The binder covered a surface where helices lay beside a set of strands on the DUF5659 domain-containing protein from the Microgenomates group. The binder was an antibody Fv, with its first two heavy-chain loops facing mainly the helical side and its light-chain loops lying across the strands and the target's N-terminal segment. Every structure and every change in binding described here came from computation, not measurement.

Target sequence, possibly a single domain of the protein: MKMQDEYFKTSDICLAAFLLTKGINFVGINKDSSKRATFLFTRNNECQSLVDDFSQMQASVEPLSFHNAMKRLKQLLYLNG

Starting design: VH: QVQLVQSGAEVKKPGSSVKVSCKASGGSISNYYISWVRQAPGQGLEWMGWILPVLPKTNYAQKFQGRVIITADESSNTAYMELNSLKSEDTAVYYCAKGKVSDNSQNWYNAAADLDIWGQGTMVTVSS VL: DIVLTQTPLSLPVSLGDQASISCRSSQSVSYEFGLRAVHWYLQKPGQSPKLLIYKVTNRDSGVPDRFSGSGSGTDFTLKISRVEAEDLGVYFCSQNDVDMKLTFGAGTKLELK

This is the structural model for those sequences.
């Protein structure tokens, strides 16, 4: 069993904000020494379906909810200086 | 450095509720996982749940699901744990604790994994 | 739910001894980003727990190098190379599941013979 398969991960904050807006279970953020952030979500069929929708430009969100999700994720990224 | 200071000891009757506070200083609780962990006298540690206030998001241990409510107030920089329908078995010291956010150059993370800063504990005694 | 089994539950020692505490998990551990790694805490009498080792092997700030952690899969170990009086207390391991719910072991009391 590959360790990576338990979590969906992305460095695309737009995709991460979309998943957060859709209620996919957010796990955390890892940022390596290069300061590239990786957003982590619980991997399941719902998550994968939403990722597929996003990649095919078939996703939709309520605009203010998505904007707020982006702001919240950015807040988490920048608080550890 | 973040510090967590909890409210004082409480004595409660069975069937009542308790709400323990956990005030942070030296940093904003909005961006940290805050866990609640209890310890009955002479016993081990029992995780009850956590909150990540910025989202917000909560998570509860199955044992406490339906009895525990964890909240946070960003304006007062305080997290709360409310435990309802108290029983004598709930007599314990209740701790709040902050999830570690590494400032190490190799990895920074923000996840509810390891608890690096703990409050002083709040004794809650439930007796008839 | 994850079950963590610590052995021994009580570990009598003399000062200067080596000590070794085992933590066995009911589920295999993922190490990606340390999210499901095993962590170790020391609780001295009358005090709150303090983090010693995070992500299996990493000492928290200020933890002496006589403490070391190791392990993989389901078996994890905390070692103290030379026990000092300040090391006495109860040691707990912890781990979280995929949904970030935490579990603690029952504890190991390190005490003088």
């Amino acid at each position: 069993m590959k360790m990576q398969d338990e979590y969906f991960k992305t460095s695309d904050i737009c995709l991460a904000a979309f998943l957060l807006t859709k209620g996919i279970n957010f796990v955390g953020i890892n940022k390596d020494s290069s300061k590239r952030a990786t957003f982590l979500f619980t991997r399941n069929n719902e998550c994968q379906s939403l990722v597929d929708d996003f990649s095919q430009m078939q996703a939709s969100v309520e605009p203010l909810s998505f904007h707020n999700a982006m702001k919240r994720l950015k807040q988490l990224l920048y608080l550890n200086g | 450095q973040v510090q967590l200071v909890q409210s004082g000891a409480e004595v409660k009757k069975p069937g009542s509720s308790v709400k323990v506070s956990c005030k942070a200083s030296g940093g904003s609780i909005s961006n940290y996982y805050i866990s609640w962990v209890r310890q009955a006298p002479g016993q081990g540690l029992e995780w009850m749940g956590w909150i990540l206030p910025v989202l917000p998001k909560t998570n509860y241990a199955q044992k406490f699901q339906g009895r525990v409510i964890i909240t946070a107030d960003e304006s007062s920089n305080t997290a709360y744990m409310e435990l309802n329908s108290l029983k004598s078995e709930d007599t314990a010291v209740y701790y709040c604790a902050k999830g570690k956010v590494s400032d190490n150059s190799q990895n920074w993370y923000n996840a509810a994994a390891d608890l690096d800063i703990w409050g002083q504990g709040t004794m809650v005694t439930v007796s008839s | 739910d994850i079950v963590l089994t610590q052995t021994p539950l009580s570990l009598p020692v003399s000062l200067g001894d080596q000590a070794s505490i085992s933590c066995r998990s009911s589920q295999s551990v993922s190490y990606e980003f340390g999210l499901r790694a095993v962590h170790w805490y020391l609780q001295k009498p009358g005090q709150s727990p303090k983090l010693l080792i995070y992500k299996v092997t990493n000492r928290d700030s200020g933890v002496p190098d006589r403490f070391s952690g190791s392990g993989s899969g389901t078996d994890f170990t905390l070692k103290i190379s030379r026990v000092e009086a300040e090391d006495l207390g109860v040691y707990f391991c912890s781990q979280n599941d995929v949904d970030m719910k935490l579990t603690f072991g029952a504890g190991t009391k390190l005490e003088l013979k």

Antibody residues carry the prefix H: for the heavy chain or L: for the light chain, and target residues have no prefix. Numbering runs sequentially along each chain and follows no antibody scheme. Each step altered the working design, meaning the best one found up to that point.

The first step was H:Lys57Asn, in CDR-H2, where the lysine formed a hydrogen bond with Asn25 in a target loop. The prediction placed this swap about level with the starting design, and the lysine stayed. The shorter asparagine only grazed Asn25 and Phe26, while H:Glu74 gained a salt bridge to Arg72. Either the original hydrogen bond was worth little, or adjustments elsewhere made up for it.

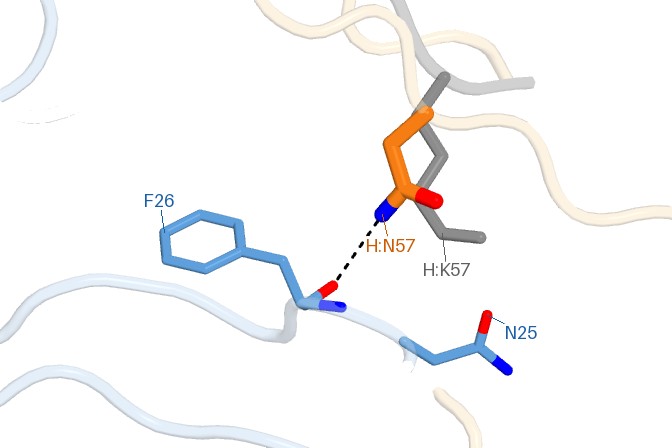
H:Lys57Asn beside Asn25 and Phe26, with the old side chain in gray, the new one in orange and target residues in blue. Each close-up shows one of several predicted models, with close polar atoms joined by dashes; a bond that most other predictions lack is treated as absent in the text.

L:Asp99Pro changed a CDR-L3 aspartate that lightly touched Asn25 and Thr42. In short, the prediction was much worse binding, and the swap was dropped. The variant could not be placed reliably on the target, so its contacts were unknown. Proline restricts the backbone and lacks an amide hydrogen, and it may have distorted a loop whose adjacent residues, L:Val98 and L:Met100, both rested on the target.

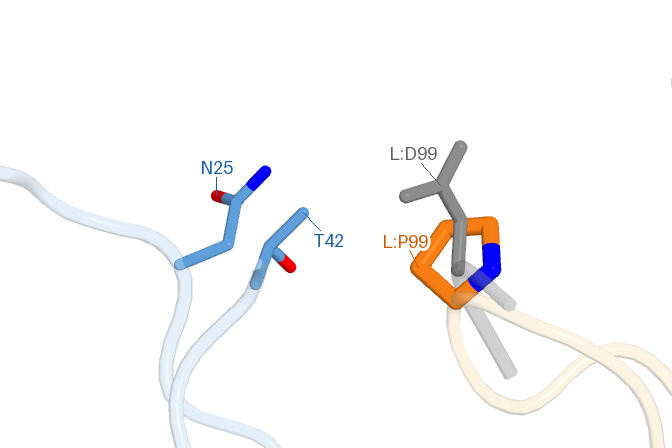
L:Asp99Pro with target residues Asn25 and Thr42.

H:Leu52Phe enlarged a CDR-H2 side chain that lay against Phe26. This variant was predicted to be a weaker binder than the working design and was set aside. The new ring reached both Phe26 and Leu76, but H:Val54 lost its packing against Gln75, and L:Glu32 lost its salt bridge to Lys9. The extra bulk probably shifted the antibody, so that a local gain came at a cost elsewhere.

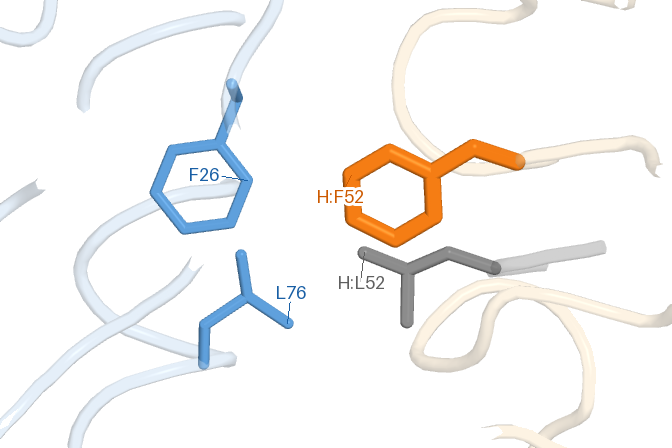
H:Leu52Phe with target residues Phe26 and Leu76.

In the same loop, H:Leu55Ser replaced a leucine that nestled against Leu20 and Phe26 while its backbone hydrogen-bonded to Arg72. Given this swap, binding was expected to be greatly diminished, and the leucine was retained. No dependable bound arrangement emerged. A small, polar serine could hardly cover two hydrophobic target side chains as leucine had, which suggested that this patch was an anchor for the antibody.

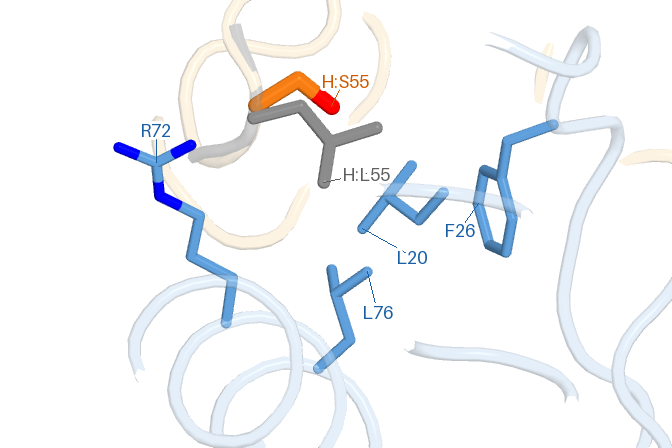
H:Leu55Ser, overlaid on the earlier design's pose, near Leu20, Phe26, Arg72 and Leu76.

The next step, H:Ala111Tyr, changed a CDR-H3 alanine that only just reached Val27. The modeled complex suggested that the swap tightened binding, and the variant became the working design. The tyrosine skimmed the strand from Val27 through Asn30. Elsewhere, H:Asn31 settled against Leu76, while H:Leu52 drew away from Phe26 and L:Ser30 from Met3. A broad ring may have filled space that alanine left empty, although such light contacts did not fully explain the gain.

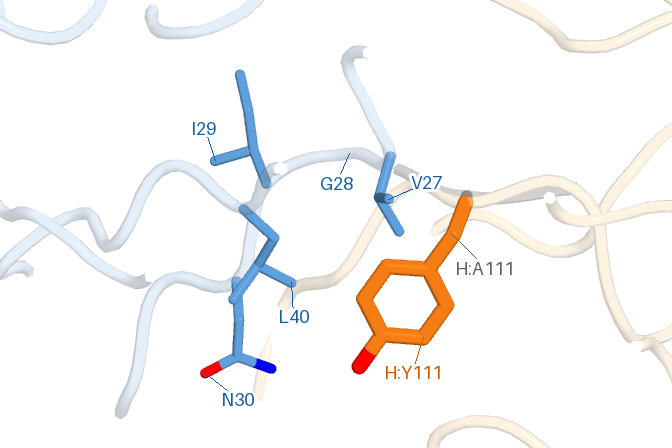
H:Ala111Tyr with target residues Val27 through Asn30 and Leu40.

H:Tyr111His then put a different ring in place of the tyrosine lying along that strand. The prediction placed it far below the working design, so the tyrosine was carried forward. Histidine brushed only Val27 and Gly28, and the contact between H:Asn31 and Leu76 disappeared. Like alanine, it fell short of Ile29 and Asn30, so reach seemed to matter here. Its polar ring may also have been costly to withdraw from water.

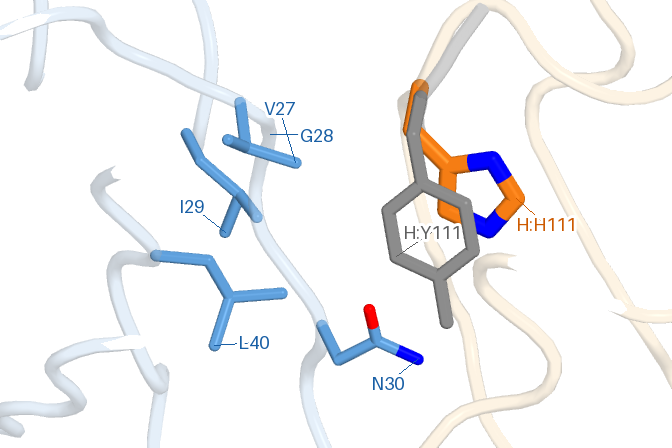
H:Tyr111His with target residues Val27 through Asn30 and Leu40.

H:Leu55Asn/L:Arg36Pro altered both chains. The leucine covered Leu20 and Phe26, and the CDR-L1 arginine formed a salt bridge with Glu6 while leaning on Tyr7. The likely result was much worse binding, and neither swap was kept. Modeling gave no trustworthy placement of the antibody. A polar residue at H:55 had again accompanied a large loss, but the proline removed a charge pair and constrained a loop, so the blame could not be divided.

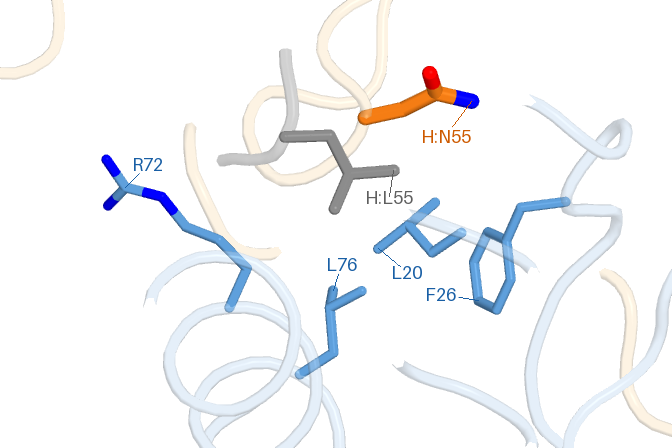
H:Leu55Asn, overlaid on the earlier design's pose, near Leu20, Phe26, Arg72 and Leu76.

L:Val98Ala/L:Met100Ala shortened two CDR-L3 side chains. The valine sat against Glu6 and Tyr7, with a backbone hydrogen bond to Tyr7, and the methionine lay on Val27. The double variant was computed to be a weaker binder and was discarded. L:Ala100 had no lasting contact, and the backbone of L:Ala98 bonded to Thr42 instead. L:Asp99 also gained a hydrogen bond to Thr42, but these polar contacts apparently could not repay the lost packing.

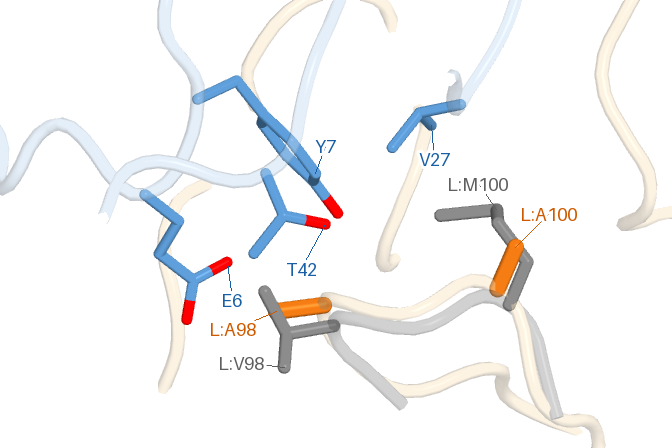
L:Val98Ala/L:Met100Ala with target residues Glu6, Tyr7, Val27 and Thr42.

H:Tyr32Phe removed the hydroxyl from a CDR-H1 tyrosine that grazed Asn80 and Gly81 at the end of the target chain. With this swap, binding was expected to be essentially unaltered, and the working design stood. Phenylalanine made no persistent contact with the target, and H:Asn31 slipped off Leu76. The hydroxyl and its glancing contacts probably contributed little.

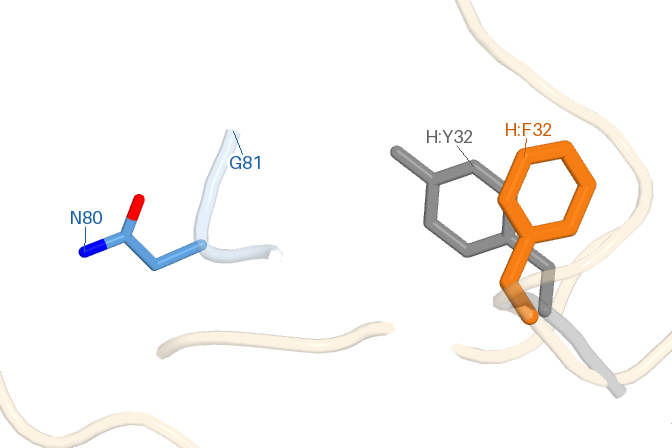
H:Tyr32Phe with target residues Asn80 and Gly81.

L:Glu32His replaced the CDR-L1 glutamate that lay against Lys9 and formed a salt bridge with it. The modeled complex indicated looser binding, so the glutamate remained. Histidine found no steady partner on the target, and L:Leu35 lost its contact with Leu40. Because histidine is mostly uncharged at neutral pH, the simplest reading was that this position benefited from a negative charge opposite the lysine.

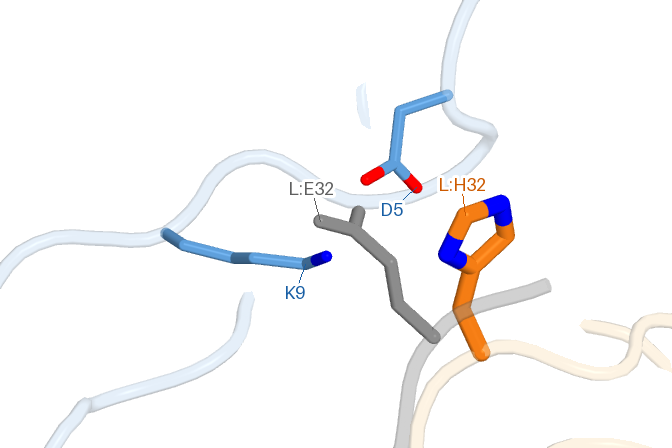
L:Glu32His with target residues Asp5 and Lys9.

H:Lys57Asn/L:Val98Ser revisited the lysine bonded to Asn25 and the valine resting on Glu6 and Tyr7. The prediction ranked the pair below the working design, and it was not adopted. The asparagine hydrogen-bonded to the backbone of Phe26. The serine still touched Glu6 but lost both the packing and the backbone bond to Tyr7. Since H:Lys57Asn alone had been about neutral, albeit in the starting design, the serine was the likelier cause.

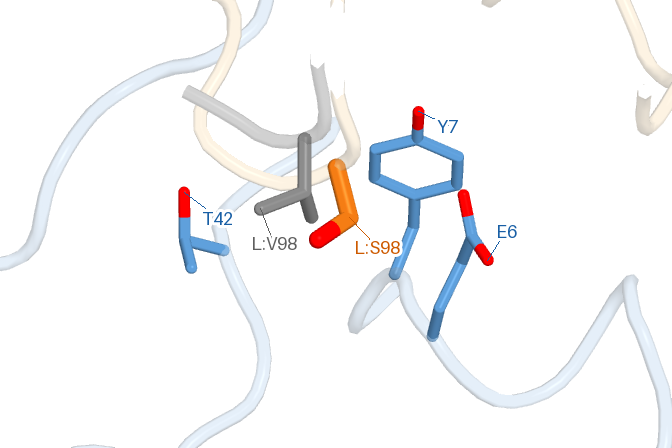
L:Val98Ser with target residues Glu6, Tyr7 and Thr42.

L:Asn96Ala/L:Asp99Thr changed two polar residues of CDR-L3. The asparagine had no stable contact with the target, and the aspartate brushed Asn25 and Thr42. In brief, better binding was predicted, and both swaps joined H:Tyr111 in the working design. The alanine also stayed clear of the target, and the threonine merely grazed Asn25. The new contacts arose in the heavy chain, where H:Asn31 bonded to the backbone of Gln75 and H:Asn107 met Asp32. An indirect effect on loop shape or on the seating of the antibody was plausible, but neither swap could be credited alone.

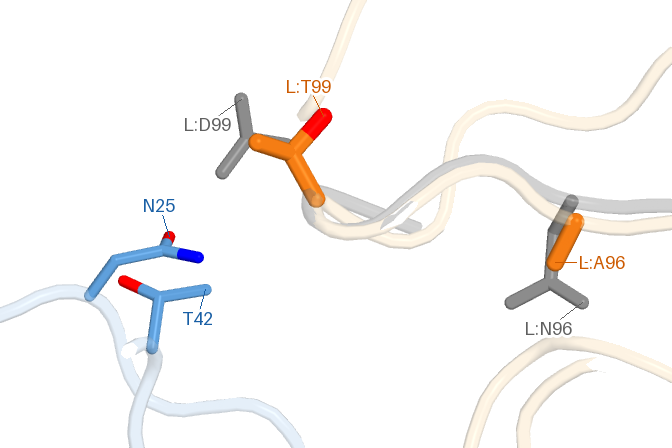
L:Asn96Ala/L:Asp99Thr with target residues Asn25 and Thr42.

H:Asn31Arg/H:Tyr109Thr followed. The CDR-H1 asparagine hydrogen-bonded to Gln75 and fitted against Gln75, Leu76 and Leu79 on a helix, while the CDR-H3 tyrosine lay on Asn30. This variant was modeled as a weaker binder than the working design and was rejected. Arginine made only glancing contact with Leu76 and Asn80. Threonine still met Asn30, but H:Asn107 lost its hydrogen bond to the backbone of Ser33. The arginine was probably too long for the close fit at the helix, though either swap could have contributed.

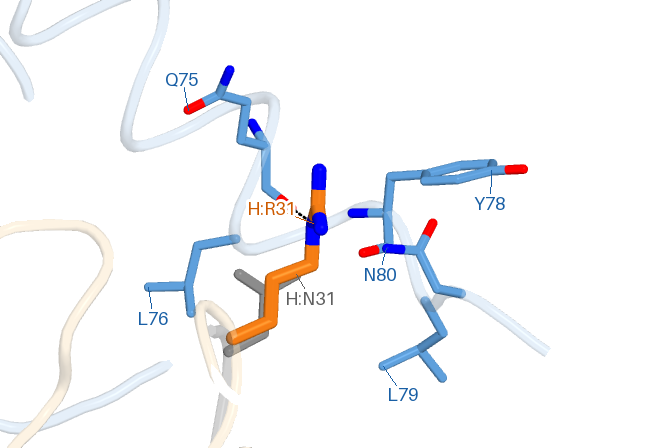
H:Asn31Arg with target residues Gln75, Leu76, Tyr78, Leu79 and Asn80.

H:Tyr33Asn/L:Leu35Val exchanged a CDR-H1 tyrosine that hydrogen-bonded to the backbone of Val27 and a CDR-L1 leucine that touched both Tyr7 and Leu40. Given these swaps, diminished binding was expected, and both original residues stayed. The asparagine had no consistent target contact, the valine kept only Tyr7, and H:Asn31 lost much of its hold on the helix. Each replacement preserved some of the old chemistry but seemed too short to span the same distance. Their separate costs were unknown.

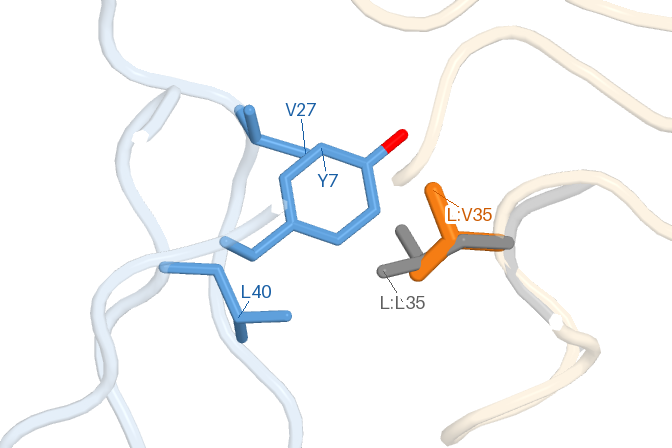
L:Leu35Val with target residues Tyr7, Val27 and Leu40.

H:Asn110Met/L:Thr57Ser involved a CDR-H3 asparagine joined to Ile29 by a backbone-to-backbone hydrogen bond, and a CDR-L2 threonine with no regular target contact. The modeled complex suggested little change in binding, and the pair was not taken up. Methionine kept the backbone bond and reached Leu76, H:Tyr111 settled on Ile29, and the serine remained off the target. However, H:Asn31 lost its packing against Gln75 and Leu76 and its bond to the Gln75 backbone. The gains and losses may have canceled.

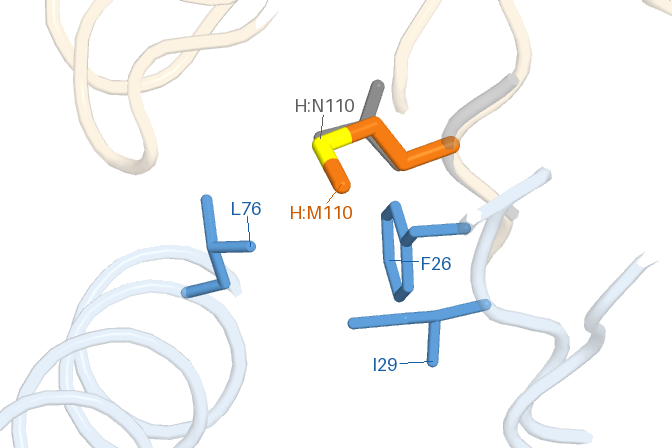
H:Asn110Met with target residues Phe26, Ile29 and Leu76.

H:Tyr109Leu placed a branched aliphatic side chain where the tyrosine rested on Asn30. The prediction put it far below the working design, which kept its tyrosine. Leucine still touched Asn30, but H:Asn107 lost its contacts with Asp32 and the Ser33 backbone. The Ser33 bond had also vanished in the variant carrying H:Thr109, so the tyrosine may have supported this stretch of CDR-H3. The contacts did not clearly explain why leucine fared worse than that double swap.

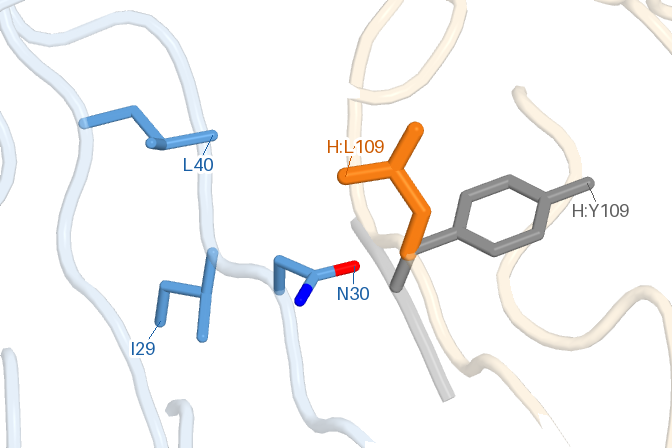
H:Tyr109Leu with target residues Ile29, Asn30 and Leu40.

H:Asn110Met was then made alone, at the residue whose backbone paired with Ile29. The predicted result, put briefly, was no real change, and the asparagine stayed. As before, methionine preserved the backbone bond and reached Leu76, while H:Asn31 gave up the same contacts with the helix. That exchange therefore did not require L:Thr57Ser, and it suggested that the two heavy-chain residues competed for the surface around Leu76.

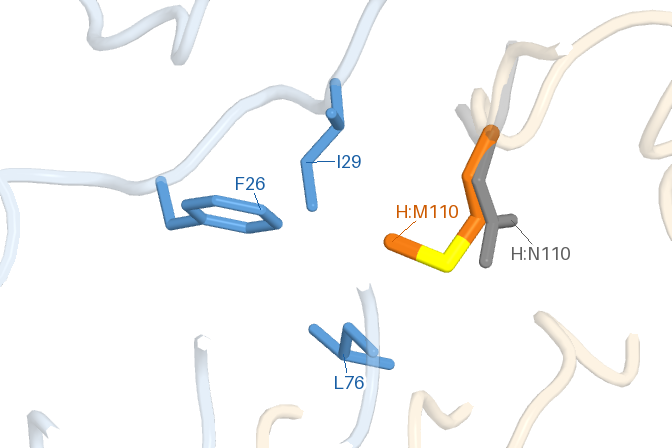
H:Asn110Met as a single swap, with target residues Phe26, Ile29 and Leu76.

The best design overall was H:Ala111Tyr/L:Asn96Ala/L:Asp99Thr. It was predicted to bind far better than the starting antibody, and its interface was modeled with confidence.

Final design: VH: QVQLVQSGAEVKKPGSSVKVSCKASGGSISNYYISWVRQAPGQGLEWMGWILPVLPKTNYAQKFQGRVIITADESSNTAYMELNSLKSEDTAVYYCAKGKVSDNSQNWYNYAADLDIWGQGTMVTVSS VL: DIVLTQTPLSLPVSLGDQASISCRSSQSVSYEFGLRAVHWYLQKPGQSPKLLIYKVTNRDSGVPDRFSGSGSGTDFTLKISRVEAEDLGVYFCSQADVTMKLTFGAGTKLELK

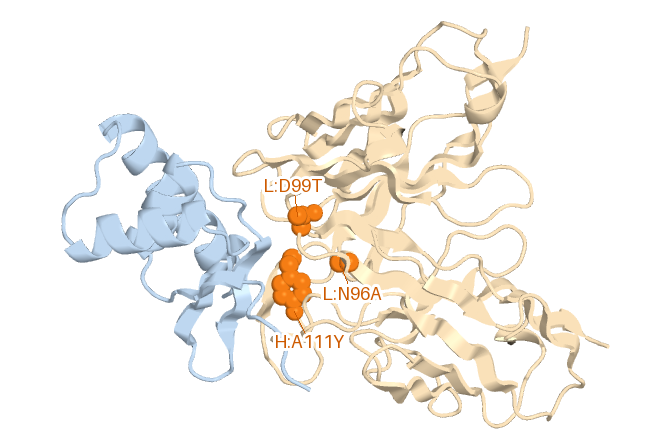
The whole final complex, with the target in pale blue, the binder in pale orange and the side chains that differ from the start as orange spheres.

On the helical side of this target, the predictions favored a hydrophobic leucine at H:55 over Leu20 and Phe26, with leucine preferred to the bulkier phenylalanine at H:52. Evidence from paired swaps also pointed to a compact hydrogen-bonding residue at H:31 beside Gln75, and to a tyrosine at H:33 long enough to reach the Val27 backbone. Along the adjoining strand, CDR-H3 paired its backbone with Ile29 and Lys31 through H:Asn110 and H:Trp108, and it fared best with tyrosines at H:109 and H:111.

In the light chain, the predictions favored an acidic residue at L:32 opposite Lys9. Less directly, they supported arginine at L:36 opposite Glu6, and nonpolar side chains at L:35, L:98 and L:100 large enough to cover Tyr7, Leu40 and Val27. Alanine at L:96 and threonine at L:99 were favored as a pair, while H:32, H:57 and H:110 each tolerated the one alternative tried. The changes to avoid were polar residues at H:55, prolines at the light-chain loop positions tested, and shorter side chains at established contacts. The predicted gains came from positions that had scarcely touched the target, with the residues that carried the interface left in place.